# Tuning a helical minibinder against an Appr-1-p processing protein

The target is an Appr-1-p processing protein from Pseudonocardiaceae.

Target sequence: MRTPRTDGCHARRVVSIEVARGDITREDVDAIVTAANESLMGGGGVDGAVHRAAGPRLAEAGAAIGPCPPGEAMATPAFDLTPPIRHVIHTVGPAWEGGGHGEAEVLASCYRRSLRVADDLGARTVAFPAIATGVYGFPPVEAARIAVTTIRATATDVTLVRLVAFDEDTEALLTAELARTADA

Starting binder: MDPILRRLQEIRRELERQQRGFANLHKEAKAQGDDELADRARDTLHELDEAFEDVSKLFQEQEARLAQ

All structures and binding outcomes here come from a structure prediction model, and none has been measured experimentally.

## The two helices and the loops they face

Trial 1 puts R13N, A23H, K57W and F59L into the starting binder, our first baseline, and the result is a large predicted loss. In the baseline, binder R13 pairs with target E97 and hydrogen-bonds to H101, while A23 rests on target S39 and P67, K57 on V135, and F59 on W96 and E97. The variant cannot be placed reliably, so the damage cannot be traced to any one mutation.

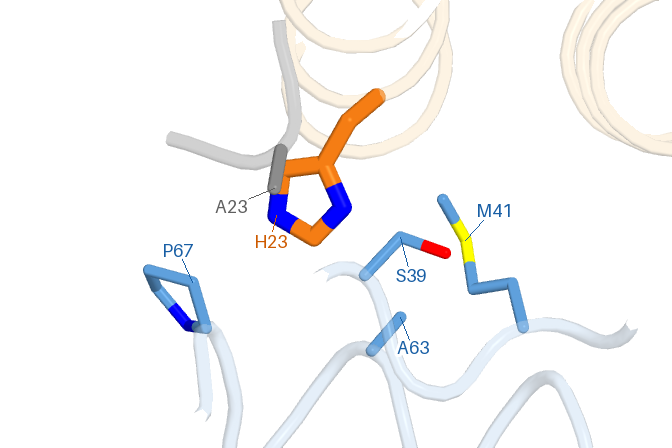
Binder A23H near target S39, M41, A63 and P67, with the old side chain gray, the new one orange and target residues blue. Throughout, dashed lines are the polar contacts of just the one model drawn; the description keeps to bonds found in a majority of the models.

Trial 2 shortens two glutamates on helix 2, E53A and E63D, and is predicted to be neutral, leaving the baseline in place. The binder gives up hydrogen bonds from position 53 to the target's G44 backbone and from 63 to W96, and A53 only grazes V135. Those bonds apparently contribute little in this pose.

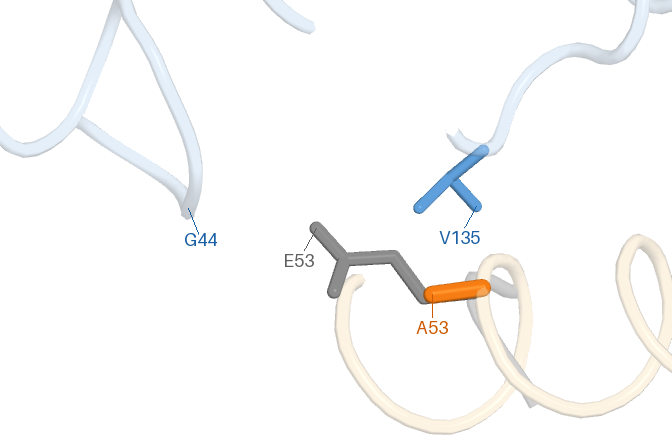
Binder E53A beside target G44 and V135.

Trial 3, combining Q9E, F52L, E53N and F59A, scores far below the baseline. No dependable pose emerges. Binder F52 originally covers target A95 and Y136, F59 covers W96 and E97, and Q9 and E53 bond to target backbone. Shrinking both aromatics while adding an acid near target E97 could be costly, but the effects cannot be separated.

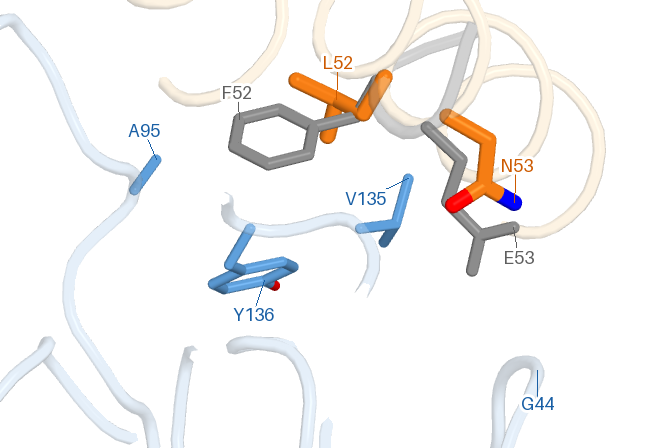
Binder E53N and F52L laid onto the earlier pose, with target G44, A95, V135 and Y136.

## Around target E38 and V135

With R20H and Q60K, trial 4 scores level with the baseline and is not kept. On helix 1, H20 replaces the arginine's salt bridge to target E38 with a hydrogen bond and leans on P67. On helix 2, K60 loses the glutamine's bond to the target's V135 backbone and merely brushes T133 and G134. Both mutations may be harmless, or they may offset each other.

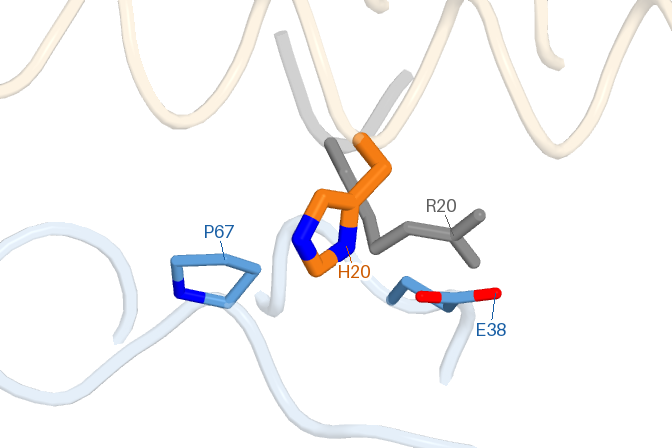
Binder R20H with target E38 and P67.

Trial 5 reverses a charge on helix 1, E16R, and is predicted to improve binding. The binder's glutamate sits close to target E38, acid against acid. Arginine turns that encounter into a salt bridge and also reaches the target's G93 backbone with a hydrogen bond. Exchanging repulsion for attraction is the likely explanation, and E16R joins the baseline.

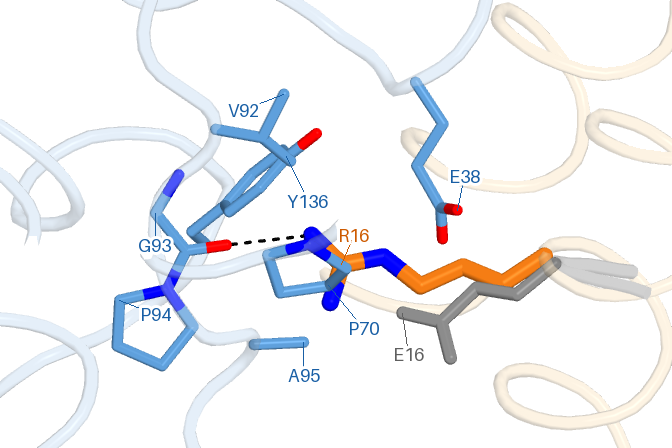
Binder E16R among target residues including E38, G93 and A95.

Trial 6 tries S56F on helix 2, with no appreciable predicted change. Serine touches only target V135, whereas the ring spreads over G134, V135 and G137. Helix 1 meanwhile trades contacts: binder R12 moves from the target's W96 backbone to those of V135 and Y136, and Q9 and R13 lose hydrogen bonds. The extra packing brings no net benefit, so S56 stays.

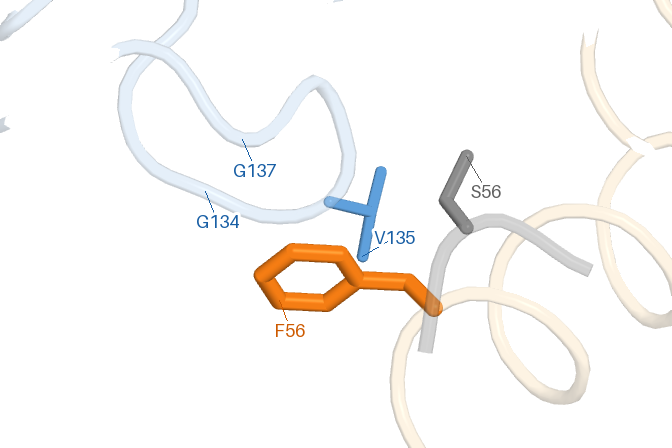
Binder S56F against target G134, V135 and G137.

## The P67 loop and the G134–G137 loop

In trial 7, Q19R, K27H, F52L and E53L are together predicted to be strongly deleterious. Before the changes, binder Q19 skims target N37, K27 bonds to the A64 and G66 backbone, F52 lies on A95 and Y136, and E53 bonds to G44. The variant has no trustworthy pose to compare. F52L also appears in trial 3, which makes it a suspect without isolating it.

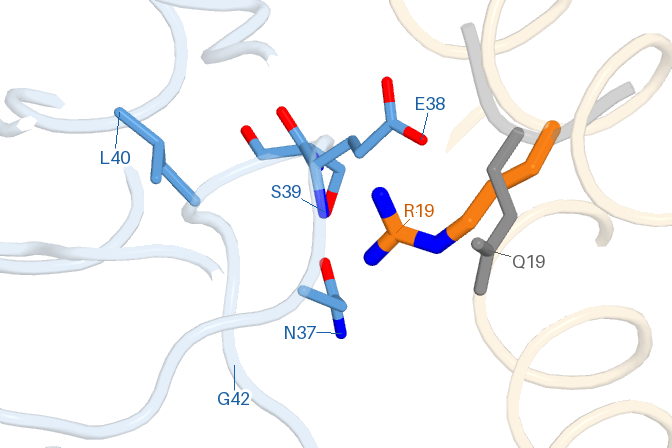
Binder Q19R laid onto the earlier pose, near target N37, E38, S39, L40 and G42.

Trial 8 changes neighbours on helix 1, A23Q and N24D, and the modelled interface deteriorates. Q23 retains the packing on target S39 and P67 and adds a bond to the S39 backbone, but D24 lets go of P67. Binder R13, R16 and R20 also lose contacts, suggesting that one local gain cannot pay for a disturbance along the helix.

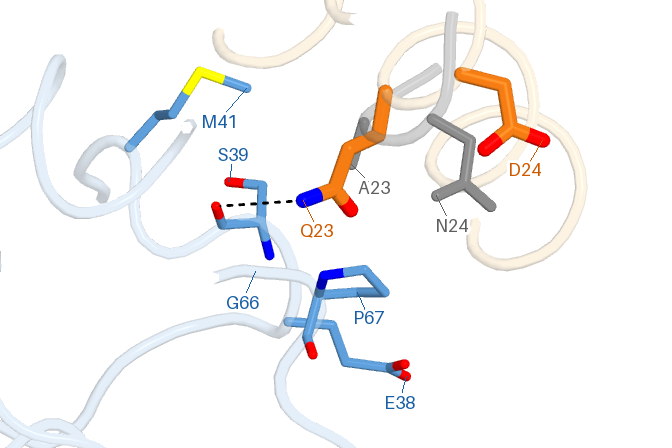
Binder A23Q and N24D with target E38, S39, M41, G66 and P67.

K57E, in trial 9, is predicted to be neutral and is not carried forward. In this baseline the helix 2 lysine makes only glancing contact with target V135, and the glutamate finds no lasting partner. So marginal a contact probably explains why even a charge reversal is tolerated.

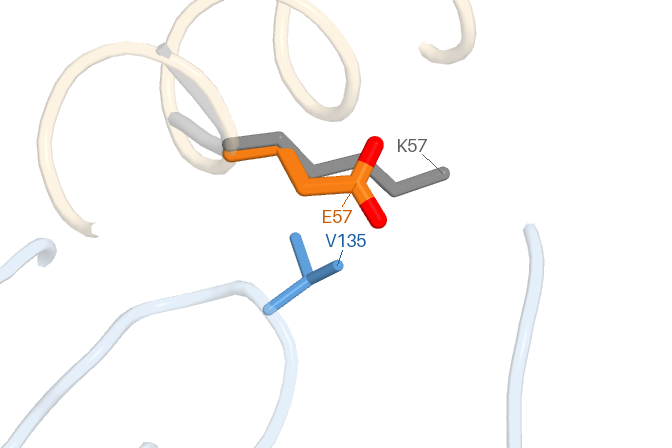
Binder K57E near target V135.

Trial 10 makes Q60E, a turn further along, and gives a predicted loss. The binder's glutamine hydrogen-bonds to the backbone of target G134 and V135 and rests against G137; glutamate hardly reaches G134. Binder R13 also loses its bond to target H101. Glutamate has nearly the same shape as glutamine, so the likely trouble is chemical: a carboxylate cannot donate hydrogen bonds to backbone carbonyls as an amide can.

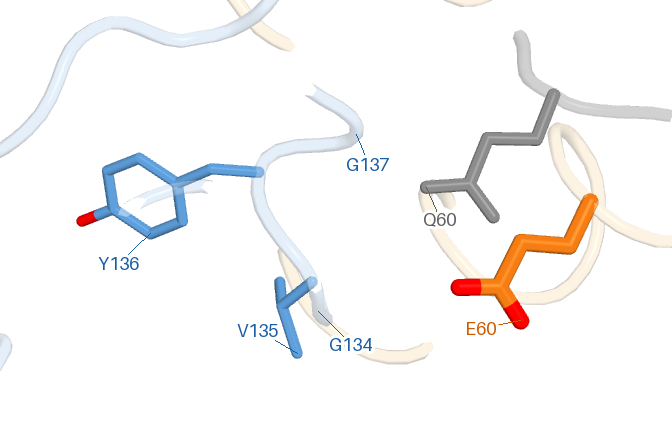
Binder Q60E beside the target loop from G134 to G137.

## Around target A95 and E97

Trial 11 brings together R13H, R20N, F52Y and S56Y, and is predicted to impair binding severely. It removes the arginines that pair with target E97 and E38, and puts tyrosines at positions facing A95, Y136 and V135. Lost charge pairing and crowding are both plausible, but the pose is too uncertain to distinguish them.

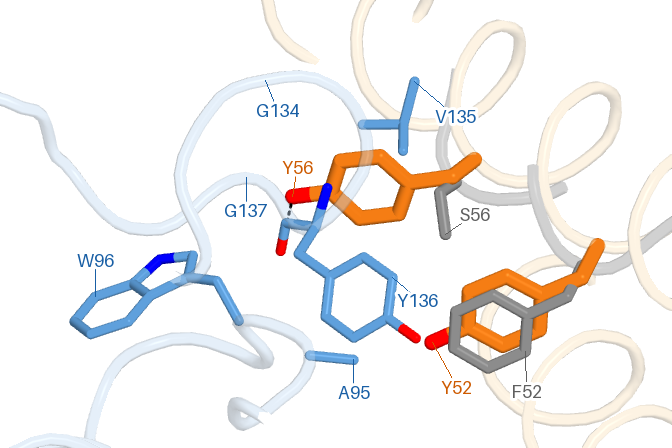
Binder S56Y and F52Y with target A95, W96 and G134 to G137.

Trial 12 redistributes charge on helix 1 through Q9K and R13E, for a predicted gain. K9 loses the glutamine's bond to the target's E97 backbone but lies along E97 and H101. E13 forfeits the arginine's links to both and puts an acid near E97, which looks unfavorable. However, binder R12 now takes over the E97 salt bridge, and K57 settles onto target V135. These shifts may compensate, though the contacts only partly explain the gain. Both mutations enter the baseline.

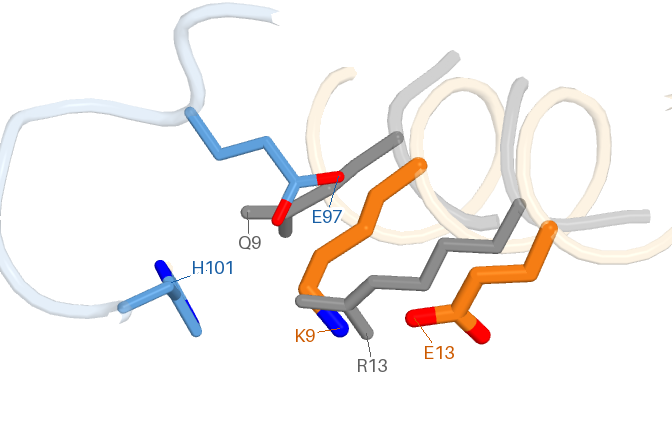
Binder Q9K and R13E facing target E97 and H101.

## The N37–M41 loop and neighbouring prolines

Trial 13 carries R12M, R16G, H26F and D49E, and scores below the baseline. M12 cannot maintain the arginine's salt bridge to target E97 or its bond to the W96 backbone. Binder R16 is by now only loosely engaged, but glycine there may destabilize the helix. F26 extends its packing from target M41 to A63, and E49 swaps a hydrogen bond with N37 for one with Y136. Losing the arginines may outweigh these additions.

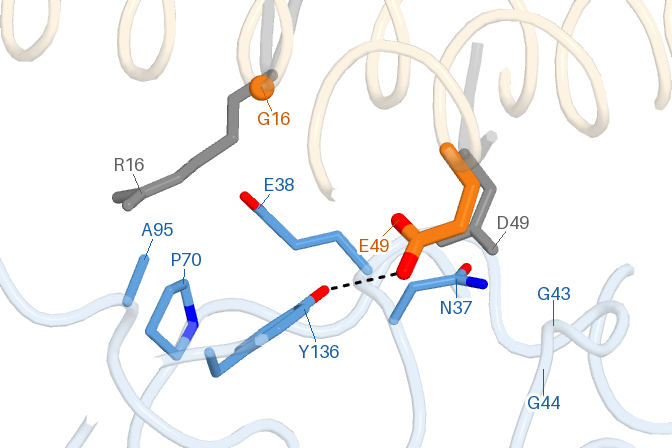
Binder D49E and R16G with target residues including N37, E38, A95 and Y136.

With Q19K, A23Y, L48A and D49S in trial 14, the modelled interface improves. K19 forms a salt bridge with target E38, where glutamine only skimmed N37. Y23 lies across target P67 and P69 in place of alanine's contact with S39 and P67, and aromatic rings generally stack well on prolines. S49 still touches N37 without the aspartate's hydrogen bond, while position 48 has no persistent target contact before or after.

The pose also shifts: binder R16 takes over target E97 from K9 and R12, and binder H26 meets P67. Credit belongs to the set, and all four mutations pass into the baseline.

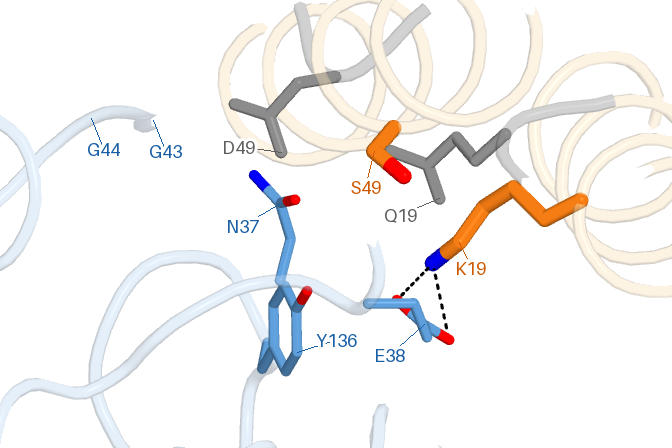
Binder D49S and Q19K with target N37, E38, G43, G44 and Y136.

Trial 15 tests N24D alone; the prediction is essentially unchanged, and N24 stays. In the shifted pose, neither side chain engages the target. This does not clear N24D of a part in trial 8, when the asparagine still had a contact with target P67 to lose.

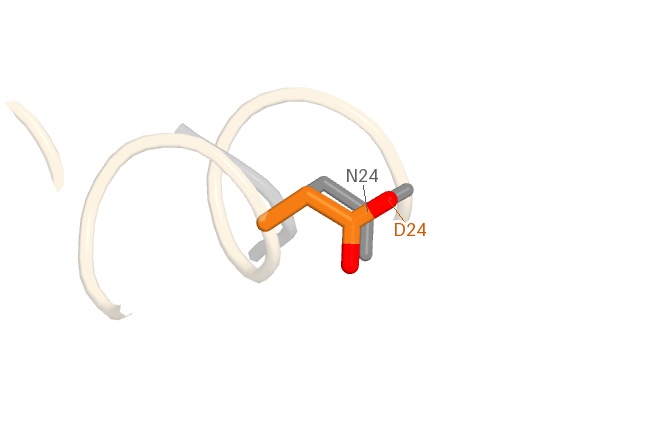
Binder N24D, with no target residue near enough to draw.

## Helix 2, from target V135 to M41

Q60S, the mutation in trial 16, is predicted to be deleterious. Glutamine here bonds to the target's G134 backbone and lies against V135, and serine appears too short to do either. Binder F52 also slips off target Y136, and E53 and K57 off V135. Given the loss with glutamate and the tolerance of lysine alongside R20H, position 60 seems to suit a long side chain that is not acidic.

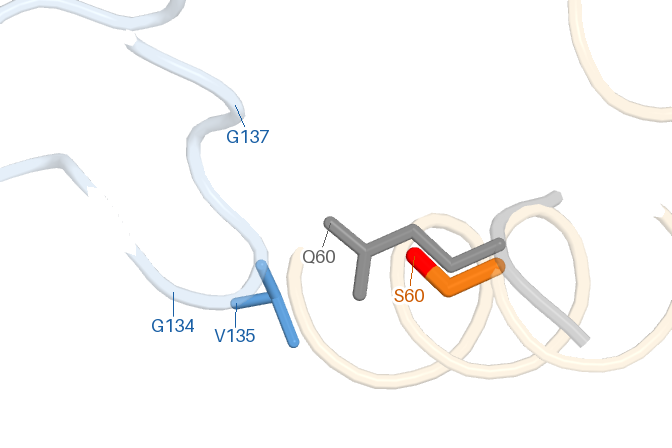
Binder Q60S near target G134, V135 and G137.

Trial 17 pairs D43L with S56R, and the outcome is a predicted loss. Locally, both look attractive. L43 packs against target M41, which aspartate scarcely reached. R56 goes well beyond serine's contact with V135, bonding to the target backbone at W96, V135 and Y136 and pairing with E97. Yet binder F52, E53 and K57 lose the same packing as in trial 16. The new contacts may displace more valuable ones, though neither mutation is tested alone.

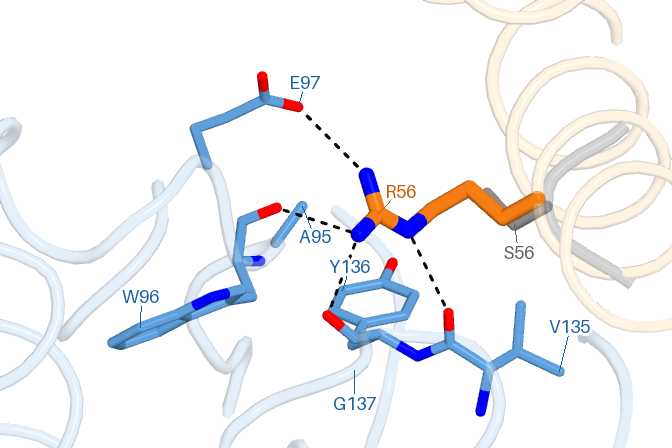
Binder S56R among target A95, W96, E97, V135, Y136 and G137.

Trial 18 introduces Y23D and R42I, and the modelled interface deteriorates sharply. D23 still touches target P67 but loses P69. I42 keeps target A63 and leaves M41 for G66 and P67. Replacing a broad ring with a small charged group over the prolines is a plausible cause, although R42I may contribute too. The baseline stands.

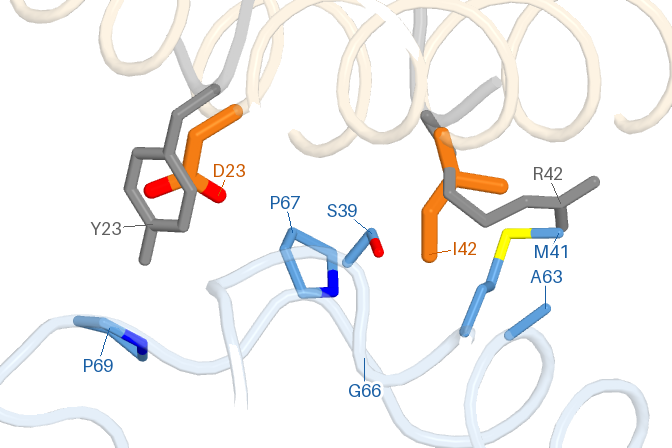
Binder R42I and Y23D with target residues including M41, A63, P67 and P69.

## What the target wants from a binder

The best design is the one from trial 14, which scores far above the start in the predictions. It carries Q9K, R13E, E16R, Q19K, A23Y, L48A and D49S.

Final binder: MDPILRRLKEIREELRRQKRGFYNLHKEAKAQGDDELADRARDTLHEASEAFEDVSKLFQEQEARLAQ

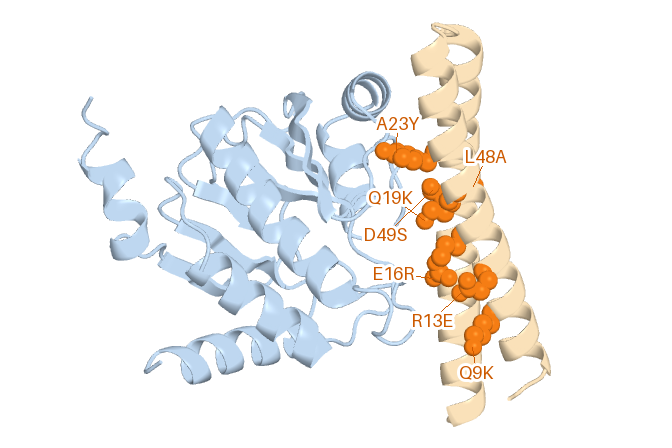
The whole final complex, with the target pale blue, the binder pale orange and side chains that differ from the start as orange spheres.

On helix 1, the predictions favor long, positive side chains facing the target's acids: R16 at E97 and K19 at E38. E16R is the only gain tied to a single mutation. Placement seems to matter more than overall charge, since R13E belongs to an improved design and S56R to a poorer one. Further along, the favored design sets rings against the target's prolines, Y23 over P67 and P69 and H26 on P67, although the evidence for tyrosine comes from combined mutations.

On helix 2, the predictions favor keeping Q60, whose amide reaches the target backbone at G134, and preserving the packing of F52 on A95 and Y136 and of E53, S56 and K57 around V135. Those last three positions each tolerate a substitution in earlier baselines, so their exact identities are less certain. Binder R42, L45, H46 and the small S49 complete the surface along the target's N37–M41 loop, with H46 hydrogen-bonding to S39 and E53 to N37 and G44.

The predictions argue against an acid at binder position 16 and an acidic or short residue at 60. More tentatively, they disfavor aspartate at 23, removing R12 and R16 together, and replacing F52, which changes only within groups of mutations that fare very badly. Added contacts alone do not ensure a predicted gain, especially when they loosen packing that is already in place.